# Fitting a minibinder to a lysine-rich face of a Stage 0 sporulation protein A homolog

A tyrosine is the landmark of this site. It shares a helix with a leucine and an alanine, making a small hydrophobic patch bordered by mostly basic side chains. The target is a Stage 0 sporulation protein A homolog from Bacillota, and the binder is a 63-residue helical miniprotein.

Target sequence: MEENILIVEDEERMRKLISAYLKKDGYNTLEAKNGSEAIKIFNSNETILIVLDIMMPLIDGFDVCRYIRKNSDVPIIILTAKAEEDDKLLGYELGADDYITKPFSPKILVAKTKALLKRYHGENESNNIDFHGISINELSHEVKIDNKEIYLSPKEFDLLLYFIKNKGIVLSRNKILDGVWGMDYYGDLRTVDTHIKRLREKLMDKAHLISTVRGSGYKLEVKK

Starting binder: PPETPEDRDRRELRDVVALTLNDPQYQFPDADMLRYFIPVLAKLGDEASRRVIAEVRRHLAAL

Backbone model:
């Protein structure tokens, strides 16, 4: 199988150890030591998840995240130090799905990898929900617009599902953050706006179904 | 014969393992990972790899 986990990390020890832990658990890995390598490998290979260290020198890590998210909804786990809050905020604005603070346990990285892959590739059961041309399967994570499959990142999928389960209800950014990222998540509310923007772009002619309610939040609704 | 990409990856891993085992501020998280390194590095078949494998085994025995 050509399903690869791409590891983007400039420090050789960390990169090789992450790769070894993932390989021990049965995954294939590809390694990149900088952003240029990461983009080249990503463009030339099937990638099912990306582990991306944004602590690489310069802005390469953020550029890689931006590039990947522009071209794919593949799950992205960001590795970061307990560094400036701004680095975490930028990662969220660029659409990362999860992050891990260094120093970290490689076992935790493997566990988060498995969890994201399970959610992204869940087994298909009969649990379709339809809303005005949007079809979503909660277990398989399959999403269709007018019977044509589209691909959402794990968080974009969670966000769309949350809206569909709360159709017609004005959801504040705080409610959305709690419902999609969890009650114990303390990140910036701009994370919500970033993911809604990305979701709207992928919904194309159905983007209008997610309405901005000025001063209150967002709502999934049909307007006349 | 020239080094295969797989043997290069093994050699690079070997060097990382050796560096990490000799770092007093680093601890491998568990014995299962150390046991995994042994057959992987054994495929290289050279003296340098046998030395690192011996070092991995000493760390295992100390756990």
């Amino acid at each position: 199988m050509e399903e690869n986990i791409l590891i983007v990390e400039d420090e050789e020890r960390m990169r090789k150890l992450i790769s070894a832990y993932l390989k021990k658990d049965g995954y294939n890995t590809l390694e990149a030591k900088n952003g240029s390598e990461a983009i080249k490998i990503f463009n030339s290979n099937e990638t099912i998840l990306i582990v991306l260290d944004i602590m690489m020198p310069l802005i390469d890590g953020f550029d890689v995240c931006r590039y990947i998210r522009k071209n794919s909804d593949v799950p992205i786990i960001i590795l970061t130090a307990k560094a400036e809050e701004d680095d975490k905020l930028l990662g969220y604005e660029l659409g990362a799905d999860d992050y891990i603070t260094k120093p970290f346990s490689p076992k935790i990285l493997v566990a988060k990898t498995k969890a994201l892959l399970k959610r992204y590739h869940g087994e298909n059961e009969s649990n379709n929900i339809d809303f005005h041309g949007i079809s979503i399967n909660e277990l398989s994570h399959e999403v269709k617009i007018d019977n044509k499959e589209i691909y959402l990142s794990p968080k974009e999928f969670d966000l769309l599902l949350y809206f569909i389960k709360n159709k017609g209800i004005v959801l504040s950014r705080n409610k959305i953050l709690d419902g999609v990222w969890g009650m114990d998540y303390y990140g910036d509310l701009r994370t919500v706006d970033t993911h809604i923007k990305r979701l709207r772009e992928k919904l194309m002619d159905k983007a209008h179904l997610i309405s901005t309610v000025r001063g209150s939040g967002y709502k999934l609704e049909v307007k006349k | 014969p020239p080094e295969t990409p797989e043997d290069r990856d093994r050699r690079e891993l070997r060097d990382v393992v050796a560096l990490t085992l000799n770092d007093p501020q680093y601890q491998f998280p568990d014995a299962d990972m150390l046991r995994y390194f042994i057959p992987v590095l054994a495929k290289l078949g050279d003296e340098a790899s046998r030395r690192v494998i011996a070092e991995v085994r000493r760390h295992l025995a100390a756990l």

Nobody has measured binding here; all structures and outcomes are computed predictions.

At the start, the binder's first helix lays Val16 against target Glu12, Arg13, Lys16 and Leu17, while its second helix puts Met33 on target Ala20, Tyr21 and Lys24. Binder Glu12, Asp23 and Asp30 form salt bridges with target Lys16, Arg13 and Lys107, respectively.

Each variant is built on and compared with the template, meaning the best design so far. Residues belong to the binder unless marked as the target's.

## Glu55 to Ala

Glu55 to Ala gives a worse binder in the prediction. Position 55 sits in the third helix, and neither side chain keeps contact with the target, so the interface does not explain the loss. Glu55 stays.

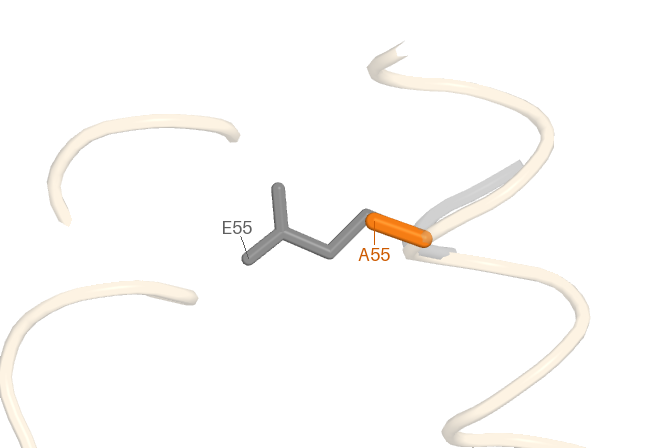
Glu55 to Ala, with the old side chain gray and the new one orange; target residues, blue in close-ups, are too distant to appear. These views use one predicted model apiece and draw its polar contacts as dashes; the discussion ignores those that don't recur across predictions.

## Gln25 to Ala, Phe28 to Tyr, Met33 to Ile

The predicted affinity of the variant with Gln25 to Ala, Phe28 to Tyr and Met33 to Ile comes out behind the template's. In the loop, position 25 stays off the target, while Tyr28 reaches target Leu17, which Phe28 does not steadily touch. Ile33 covers the same target residues as methionine. These contacts offer no clear cause, and the set is dropped.

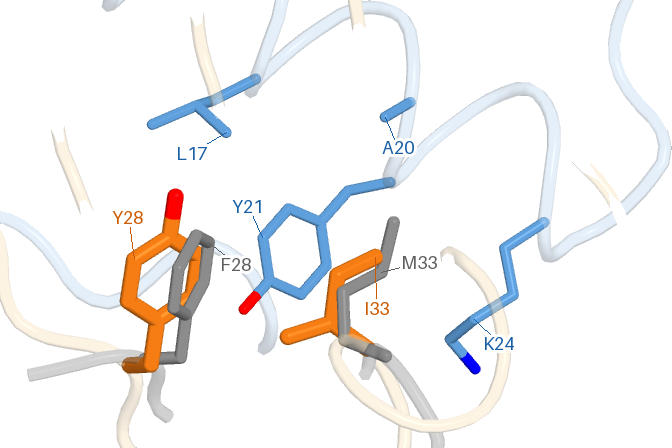
Met33 to Ile and Phe28 to Tyr beside target Leu17, Ala20, Tyr21 and Lys24.

## Asn22 to Arg, Met33 to Ile, Pro39 to Arg

Under Asn22 to Arg, Met33 to Ile and Pro39 to Arg, computed affinity moves upward. Positions 22 and 39, in the first and second helices, have no lasting target contact before or after. Ile33 keeps target Tyr21 and Lys24 but gives up target Ala20, while nearby Tyr36 picks up target Ala20 and Lys23.

Replacing a helical proline may steady the helix that carries Ile33 and Tyr36, though no single substitution can take the credit. All three enter the template.

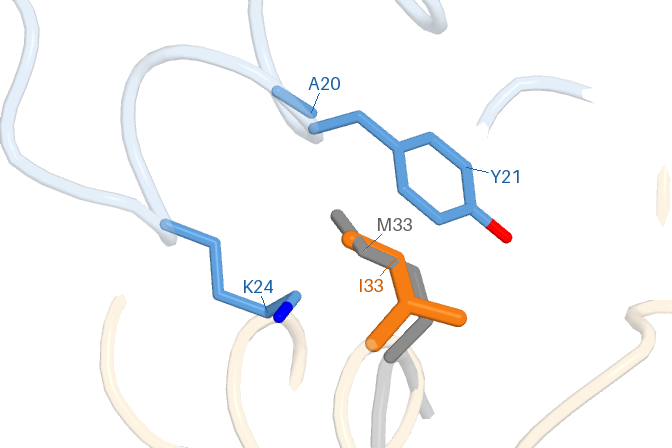
Met33 to Ile beside target Ala20, Tyr21 and Lys24.

## Glu12 to Lys, Leu13 to Tyr, Tyr36 to Gln

With Glu12 to Lys, Leu13 to Tyr and Tyr36 to Gln in place, the binder is predicted to underperform the template badly. It cannot be placed reliably, so only the old contacts offer clues. Lysine puts a like charge where Glu12 pairs with target Lys16, and glutamine removes the ring lying on target Ala20, Lys23 and Lys24. Position 13, which only grazes the target, also gains bulk. Any of these could hurt, and none is kept.

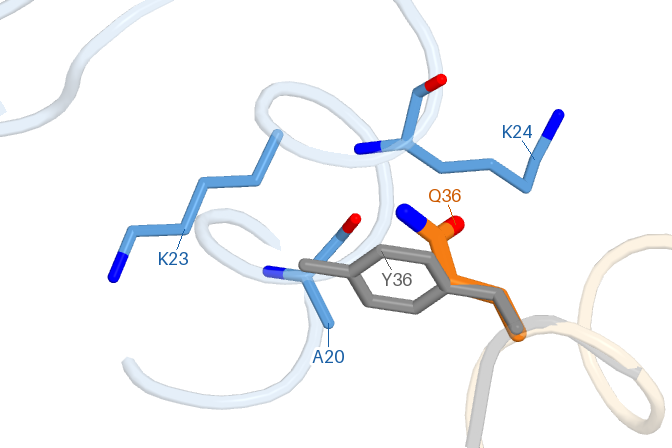
Tyr36 to Gln, overlaid on the template's pose, with target Ala20, Lys23 and Lys24.

## Phe28 to Tyr

For Phe28 to Tyr alone, the modelled binding outlook is likely negative. In this template phenylalanine already rests on target Leu17, and tyrosine does the same, while Val16 loses touch with target Glu12. The added hydroxyl finds no hydrogen bond to the target in this pose, so it may pay for shedding water without any return. The template is unchanged.

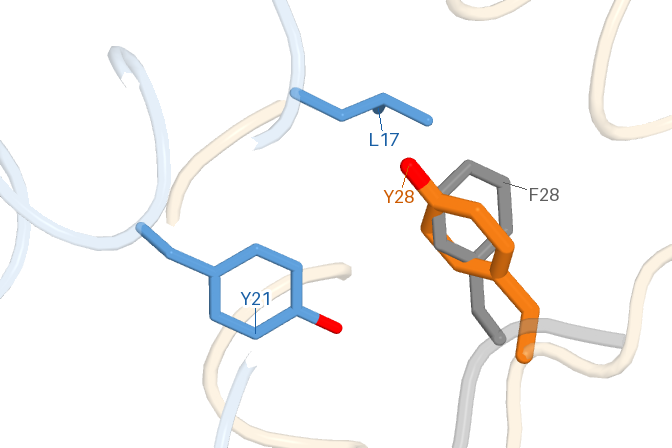
Phe28 to Tyr near target Leu17 and Tyr21.

## Pro29 to Leu, Asp30 to Leu, Ile33 to Trp

Pro29 to Leu, Asp30 to Leu and Ile33 to Trp make a far worse predicted binder, with no dependable pose. The loop loses a proline that brushes target Tyr21 and an acid beside target Lys107. Tryptophan may also be too large for isoleucine's spot against target Tyr21 and Lys24. The effects cannot be separated, and all three are discarded.

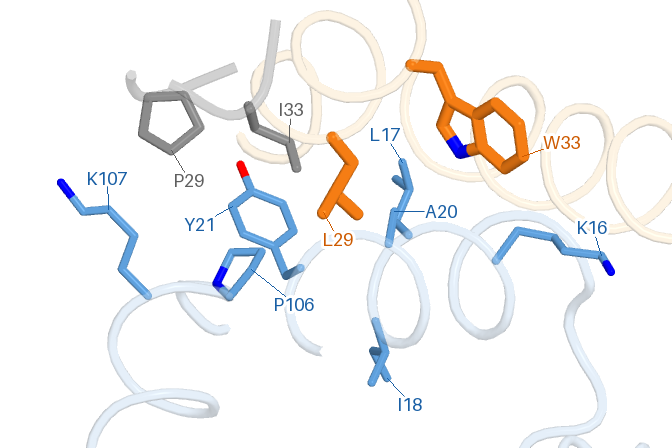
Ile33 to Trp and Pro29 to Leu on the template's pose, with target residues including Leu17, Ala20, Tyr21 and Lys107.

## Thr20 to Ser, Ile33 to Met, Tyr36 to Phe

The variant carrying Thr20 to Ser, Ile33 to Met and Tyr36 to Phe comes out far behind the template in expected affinity. Its placement is uncertain, although each substitution looks conservative. Thr20 packs against and hydrogen-bonds to target Arg13, and serine lacks its methyl group. The other two alter both side chains lying on target Lys24. Small losses may add up across the two helices, and the template stands.

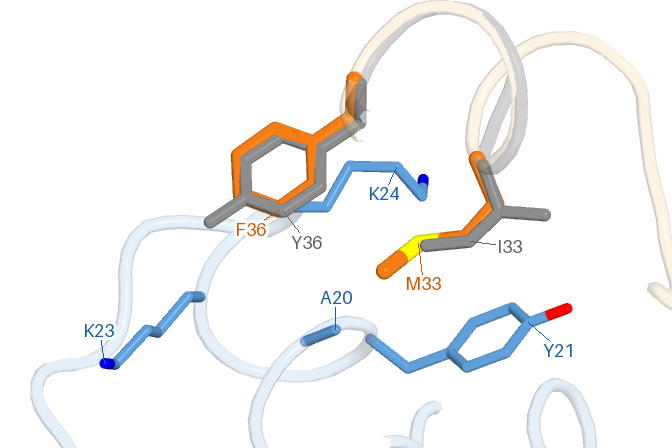
Ile33 to Met and Tyr36 to Phe on the template's pose, with target Ala20, Tyr21, Lys23 and Lys24.

## Asp30 to Ser

Under Asp30 to Ser, predicted affinity moves sharply downward. Aspartate lies against target Lys107, whereas serine holds no contact. Tyr36 also lets go of target Ala20 and Lys23, and Val16 of target Glu12. New contacts appear elsewhere, with Glu6 on target Asn174 and Lys175 and Arg10 bridging to target Asp178, but they do not compensate.

This lone substitution suggests that the negative charge helps hold the loop, and with it the binder, in position. Asp30 is retained.

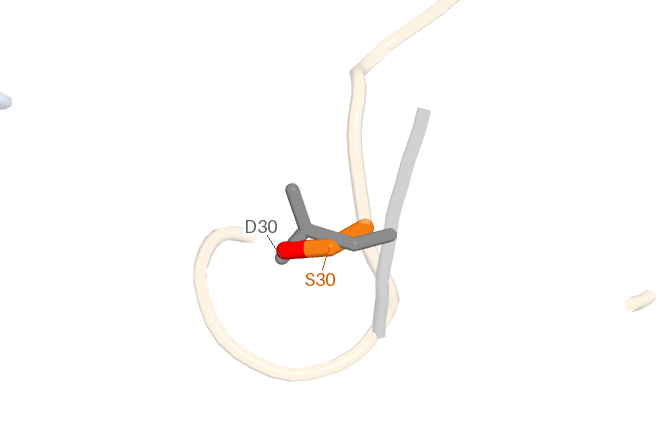
Asp30 to Ser, with the template overlaid on the new pose and no target residue near enough to draw.

## Pro29 to Phe

With Pro29 to Phe in place, the binder outperforms the template in the prediction. Proline only skims target Tyr21, but phenylalanine settles on target Leu17, a natural partner for a nonpolar ring. Neighbouring Phe28 gains target Phe104 and Ser105, and Leu13 gains target Ala20, although Val16 loses target Glu12.

The benefit plausibly comes from burying more hydrophobic surface and freeing the loop backbone to reach the target's own loop. Phe29 is carried forward.

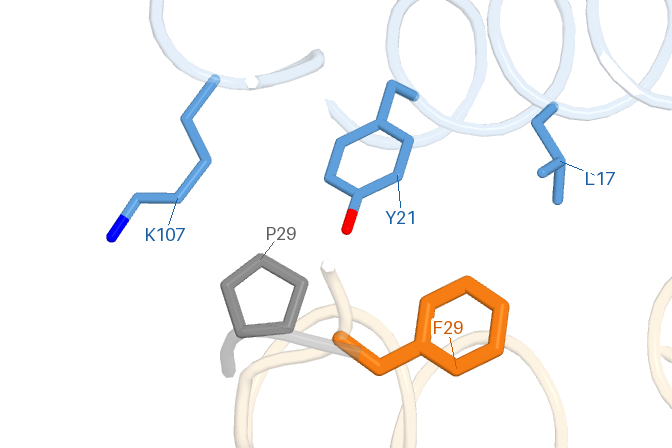
Pro29 to Phe with target Leu17, Tyr21 and Lys107.

## Asp9 to Glu, Gln25 to Ala, Phe28 to Tyr

For Asp9 to Glu, Gln25 to Ala and Phe28 to Tyr, the computed binding outlook is likely negative. Asp9, in the first helix, hardly reaches target Lys23, while the longer glutamate bridges to it and touches target Met183. Tyr28 keeps the target loop, adding target Pro103 and a backbone hydrogen bond to target Tyr21. Position 25 remains out of contact.

Thr20 gains target Leu17, but Glu12 stops packing against target Lys16. New contacts evidently do not guarantee a better design, and the set is left behind.

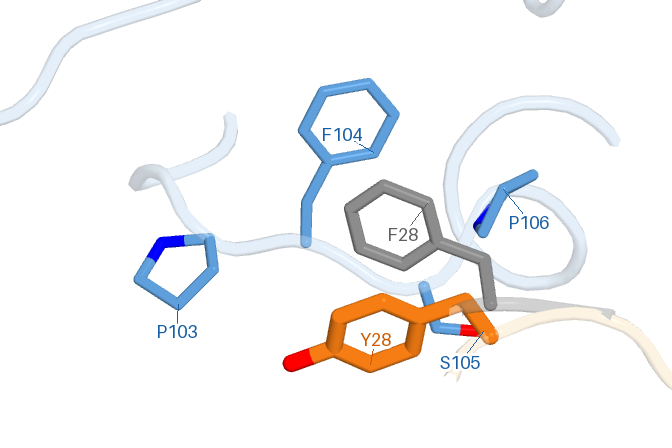
Phe28 to Tyr, with the template overlaid on the new pose, beside target Pro103, Phe104, Ser105 and Pro106.

## Glu12 to Tyr, Leu13 to Ser, Phe28 to Ser

Glu12 to Tyr, Leu13 to Ser and Phe28 to Ser yield a much worse binder as modelled, with no trustworthy placement. Together they remove the acid paired with target Lys16, the leucine on target Ala20 and the ring on target Phe104, Ser105 and Pro106. Small, polar serines are probably poor replacements for that packing. None is adopted.

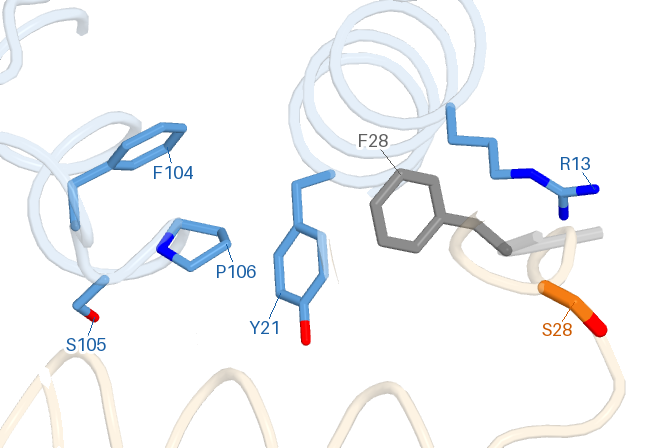
Phe28 to Ser with target Arg13, Tyr21, Phe104, Ser105 and Pro106.

## Asp23 to Ala

The Asp23 to Ala variant comes out behind the template in predicted affinity. This loop aspartate lies against target Arg13 and forms a salt bridge with it, and alanine does neither. With no other contact changing, the missing charge pair is the likeliest cause. Asp23 stays.

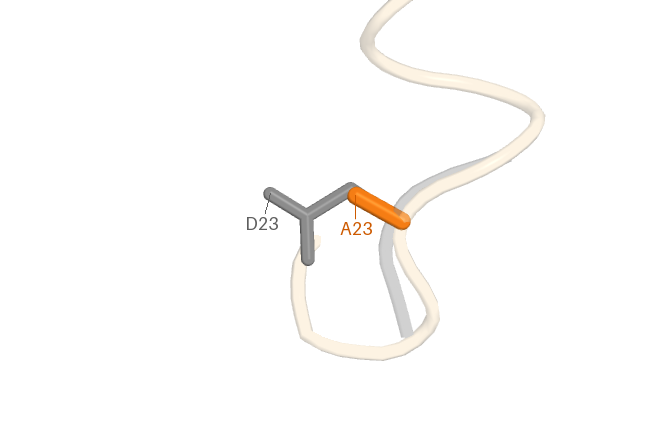
Asp23 to Ala, with the template overlaid on the new pose and no target residue in drawing range.

## Asp9 to Glu

Under Asp9 to Glu alone, expected affinity moves downward. Glutamate again turns a marginal contact with target Lys23 into a salt bridge and reaches target Met183. Thr20 gains target Leu17, but Phe28 comes off target Phe104 and Ser105. One reading is that the new bridge draws the binder away from more useful packing, and Asp9 is kept.

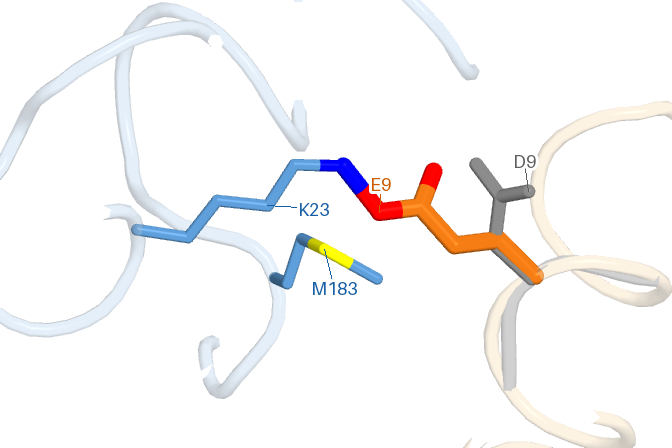
Asp9 to Glu, with the template overlaid on the new pose, near target Lys23 and Met183.

## Asp9 to Gly, Leu19 to Gln, Ile33 to Val

With Asp9 to Gly, Leu19 to Gln and Ile33 to Val, predicted binding falls well short of the template's. Gly9 loses the faint contact with target Lys23, while Gln19, also in the first helix, meets target Arg13 more fully than leucine. The shorter Val33 keeps target Tyr21 but not target Lys24. Phe28 leaves target Phe104, and both it and Thr20 gain target Leu17.

Glycine may loosen the helix and valine may underfill its spot, but neither is tested alone. The variant is dropped.

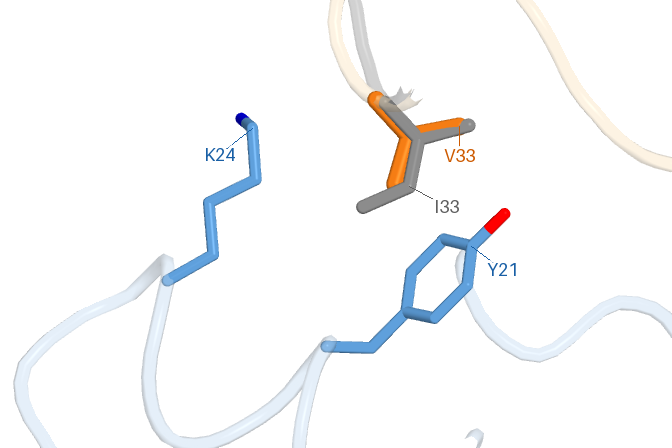
Ile33 to Val, with the template overlaid on the new pose, beside target Tyr21 and Lys24.

## Asp9 to Leu, Glu12 to Asp, Tyr36 to Arg

For Asp9 to Leu, Glu12 to Asp and Tyr36 to Arg, the predicted binding outlook is strongly negative, and no convincing pose emerges. Leucine removes an acid near target Lys23, and Asp12 may be too short to reach target Lys16. Arginine brings positive charge toward target Lys23 and Lys24, where the tyrosine ring normally lies. The template remains as it is.

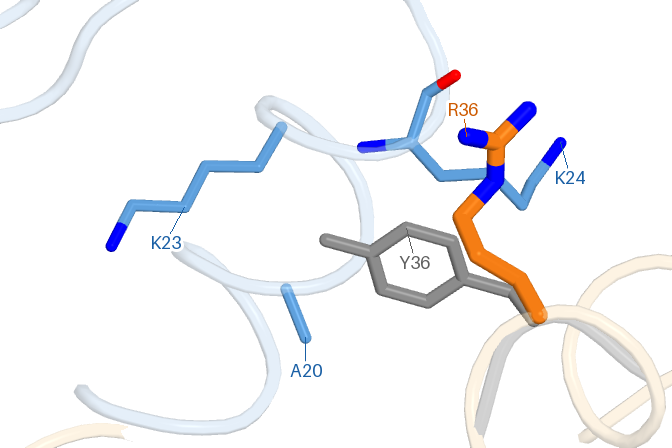
Tyr36 to Arg on the template's pose, with target Ala20, Lys23 and Lys24.

## Gln25 to Ala, Phe28 to Tyr, Glu55 to Ala

Gln25 to Ala, Phe28 to Tyr and Glu55 to Ala together give a better predicted binder. The pose shifts, with Tyr28 keeping phenylalanine's contacts on target Phe104, Ser105 and Pro106 and adding a backbone hydrogen bond to target Tyr21. Positions 25 and 55 stay clear of the target.

Each substitution also appears in a losing variant, so context seems to matter. With Phe29 present, position 28 may be better placed for tyrosine. Yet the same hydrogen bond forms in the losing combination with Glu9, so that bond alone is not enough. All three are carried forward.

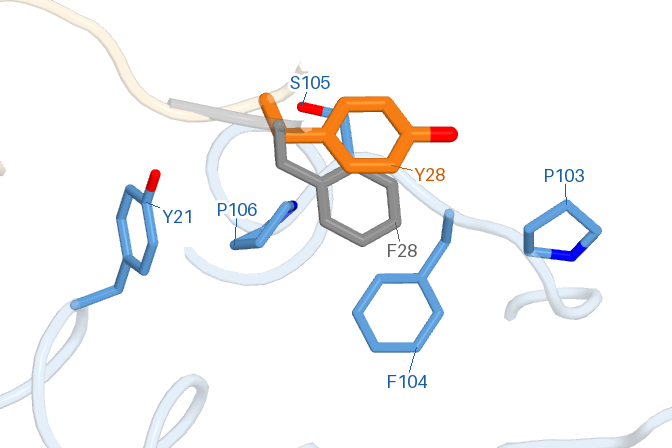
Phe28 to Tyr with target Tyr21, Pro103, Phe104, Ser105 and Pro106.

## Ile33 to Glu

The Ile33 to Glu variant comes out far behind the template in computed affinity and has no reliable pose. Isoleucine covers target Ala20, Tyr21 and Lys24. Despite the lysine, this spot probably acts as a nonpolar surface, where burying a carboxylate is costly. Ile33 stays.

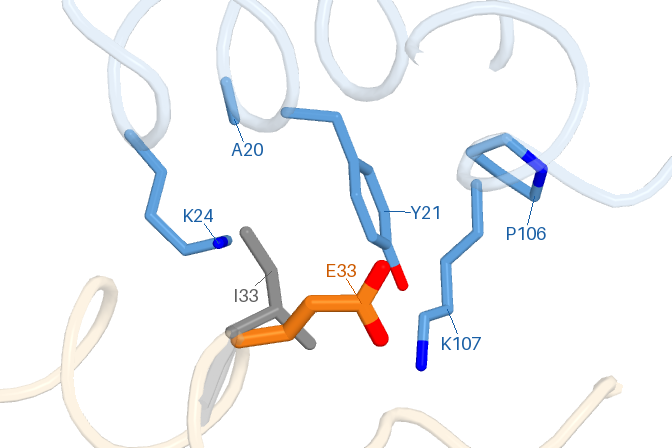
Ile33 to Glu on the template's pose, with target Ala20, Tyr21, Lys24, Pro106 and Lys107.

## What the predictions favor for this target

The best design overall carries Asn22 to Arg, Gln25 to Ala, Phe28 to Tyr, Pro29 to Phe, Met33 to Ile, Pro39 to Arg and Glu55 to Ala. It is predicted to bind far better than the start, with a confidently modelled interface.

Final binder: PPETPEDRDRRELRDVVALTLRDPAYQYFDADILRYFIRVLAKLGDEASRRVIAAVRRHLAAL

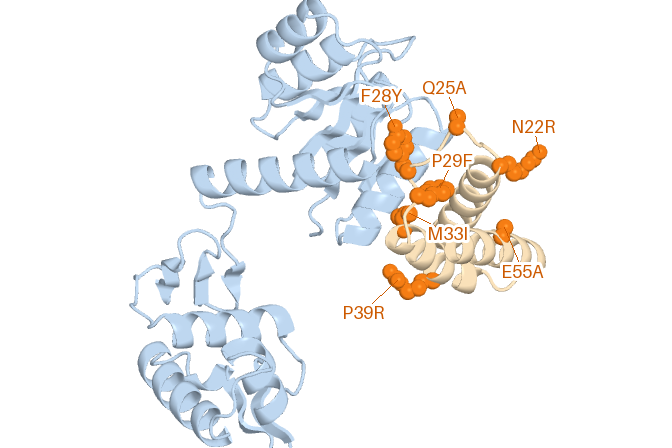
The final complex, with the target pale blue, the binder pale orange and side chains that differ from the start as orange spheres.

The predictions favor nonpolar and aromatic cover along the target helix: Val16, Tyr26 and Phe29 on target Leu17, Leu13 on target Ala20, Ile33 against target Tyr21, and Tyr36 across target Lys23 and Lys24. An aromatic ring at position 28 extends that cover to the target loop, with tyrosine preferred only in the final combination.

Around the rim they favor acids, with Glu12, Asp23 and Asp30 facing target Lys16, Arg13 and Lys107. Single substitutions support the last two directly.

They argue against removing those acids, putting an acid at position 33, or lengthening Asp9 for one more salt bridge. Replacing Glu12 or Tyr36 also looks risky, although that evidence comes only from combined substitutions.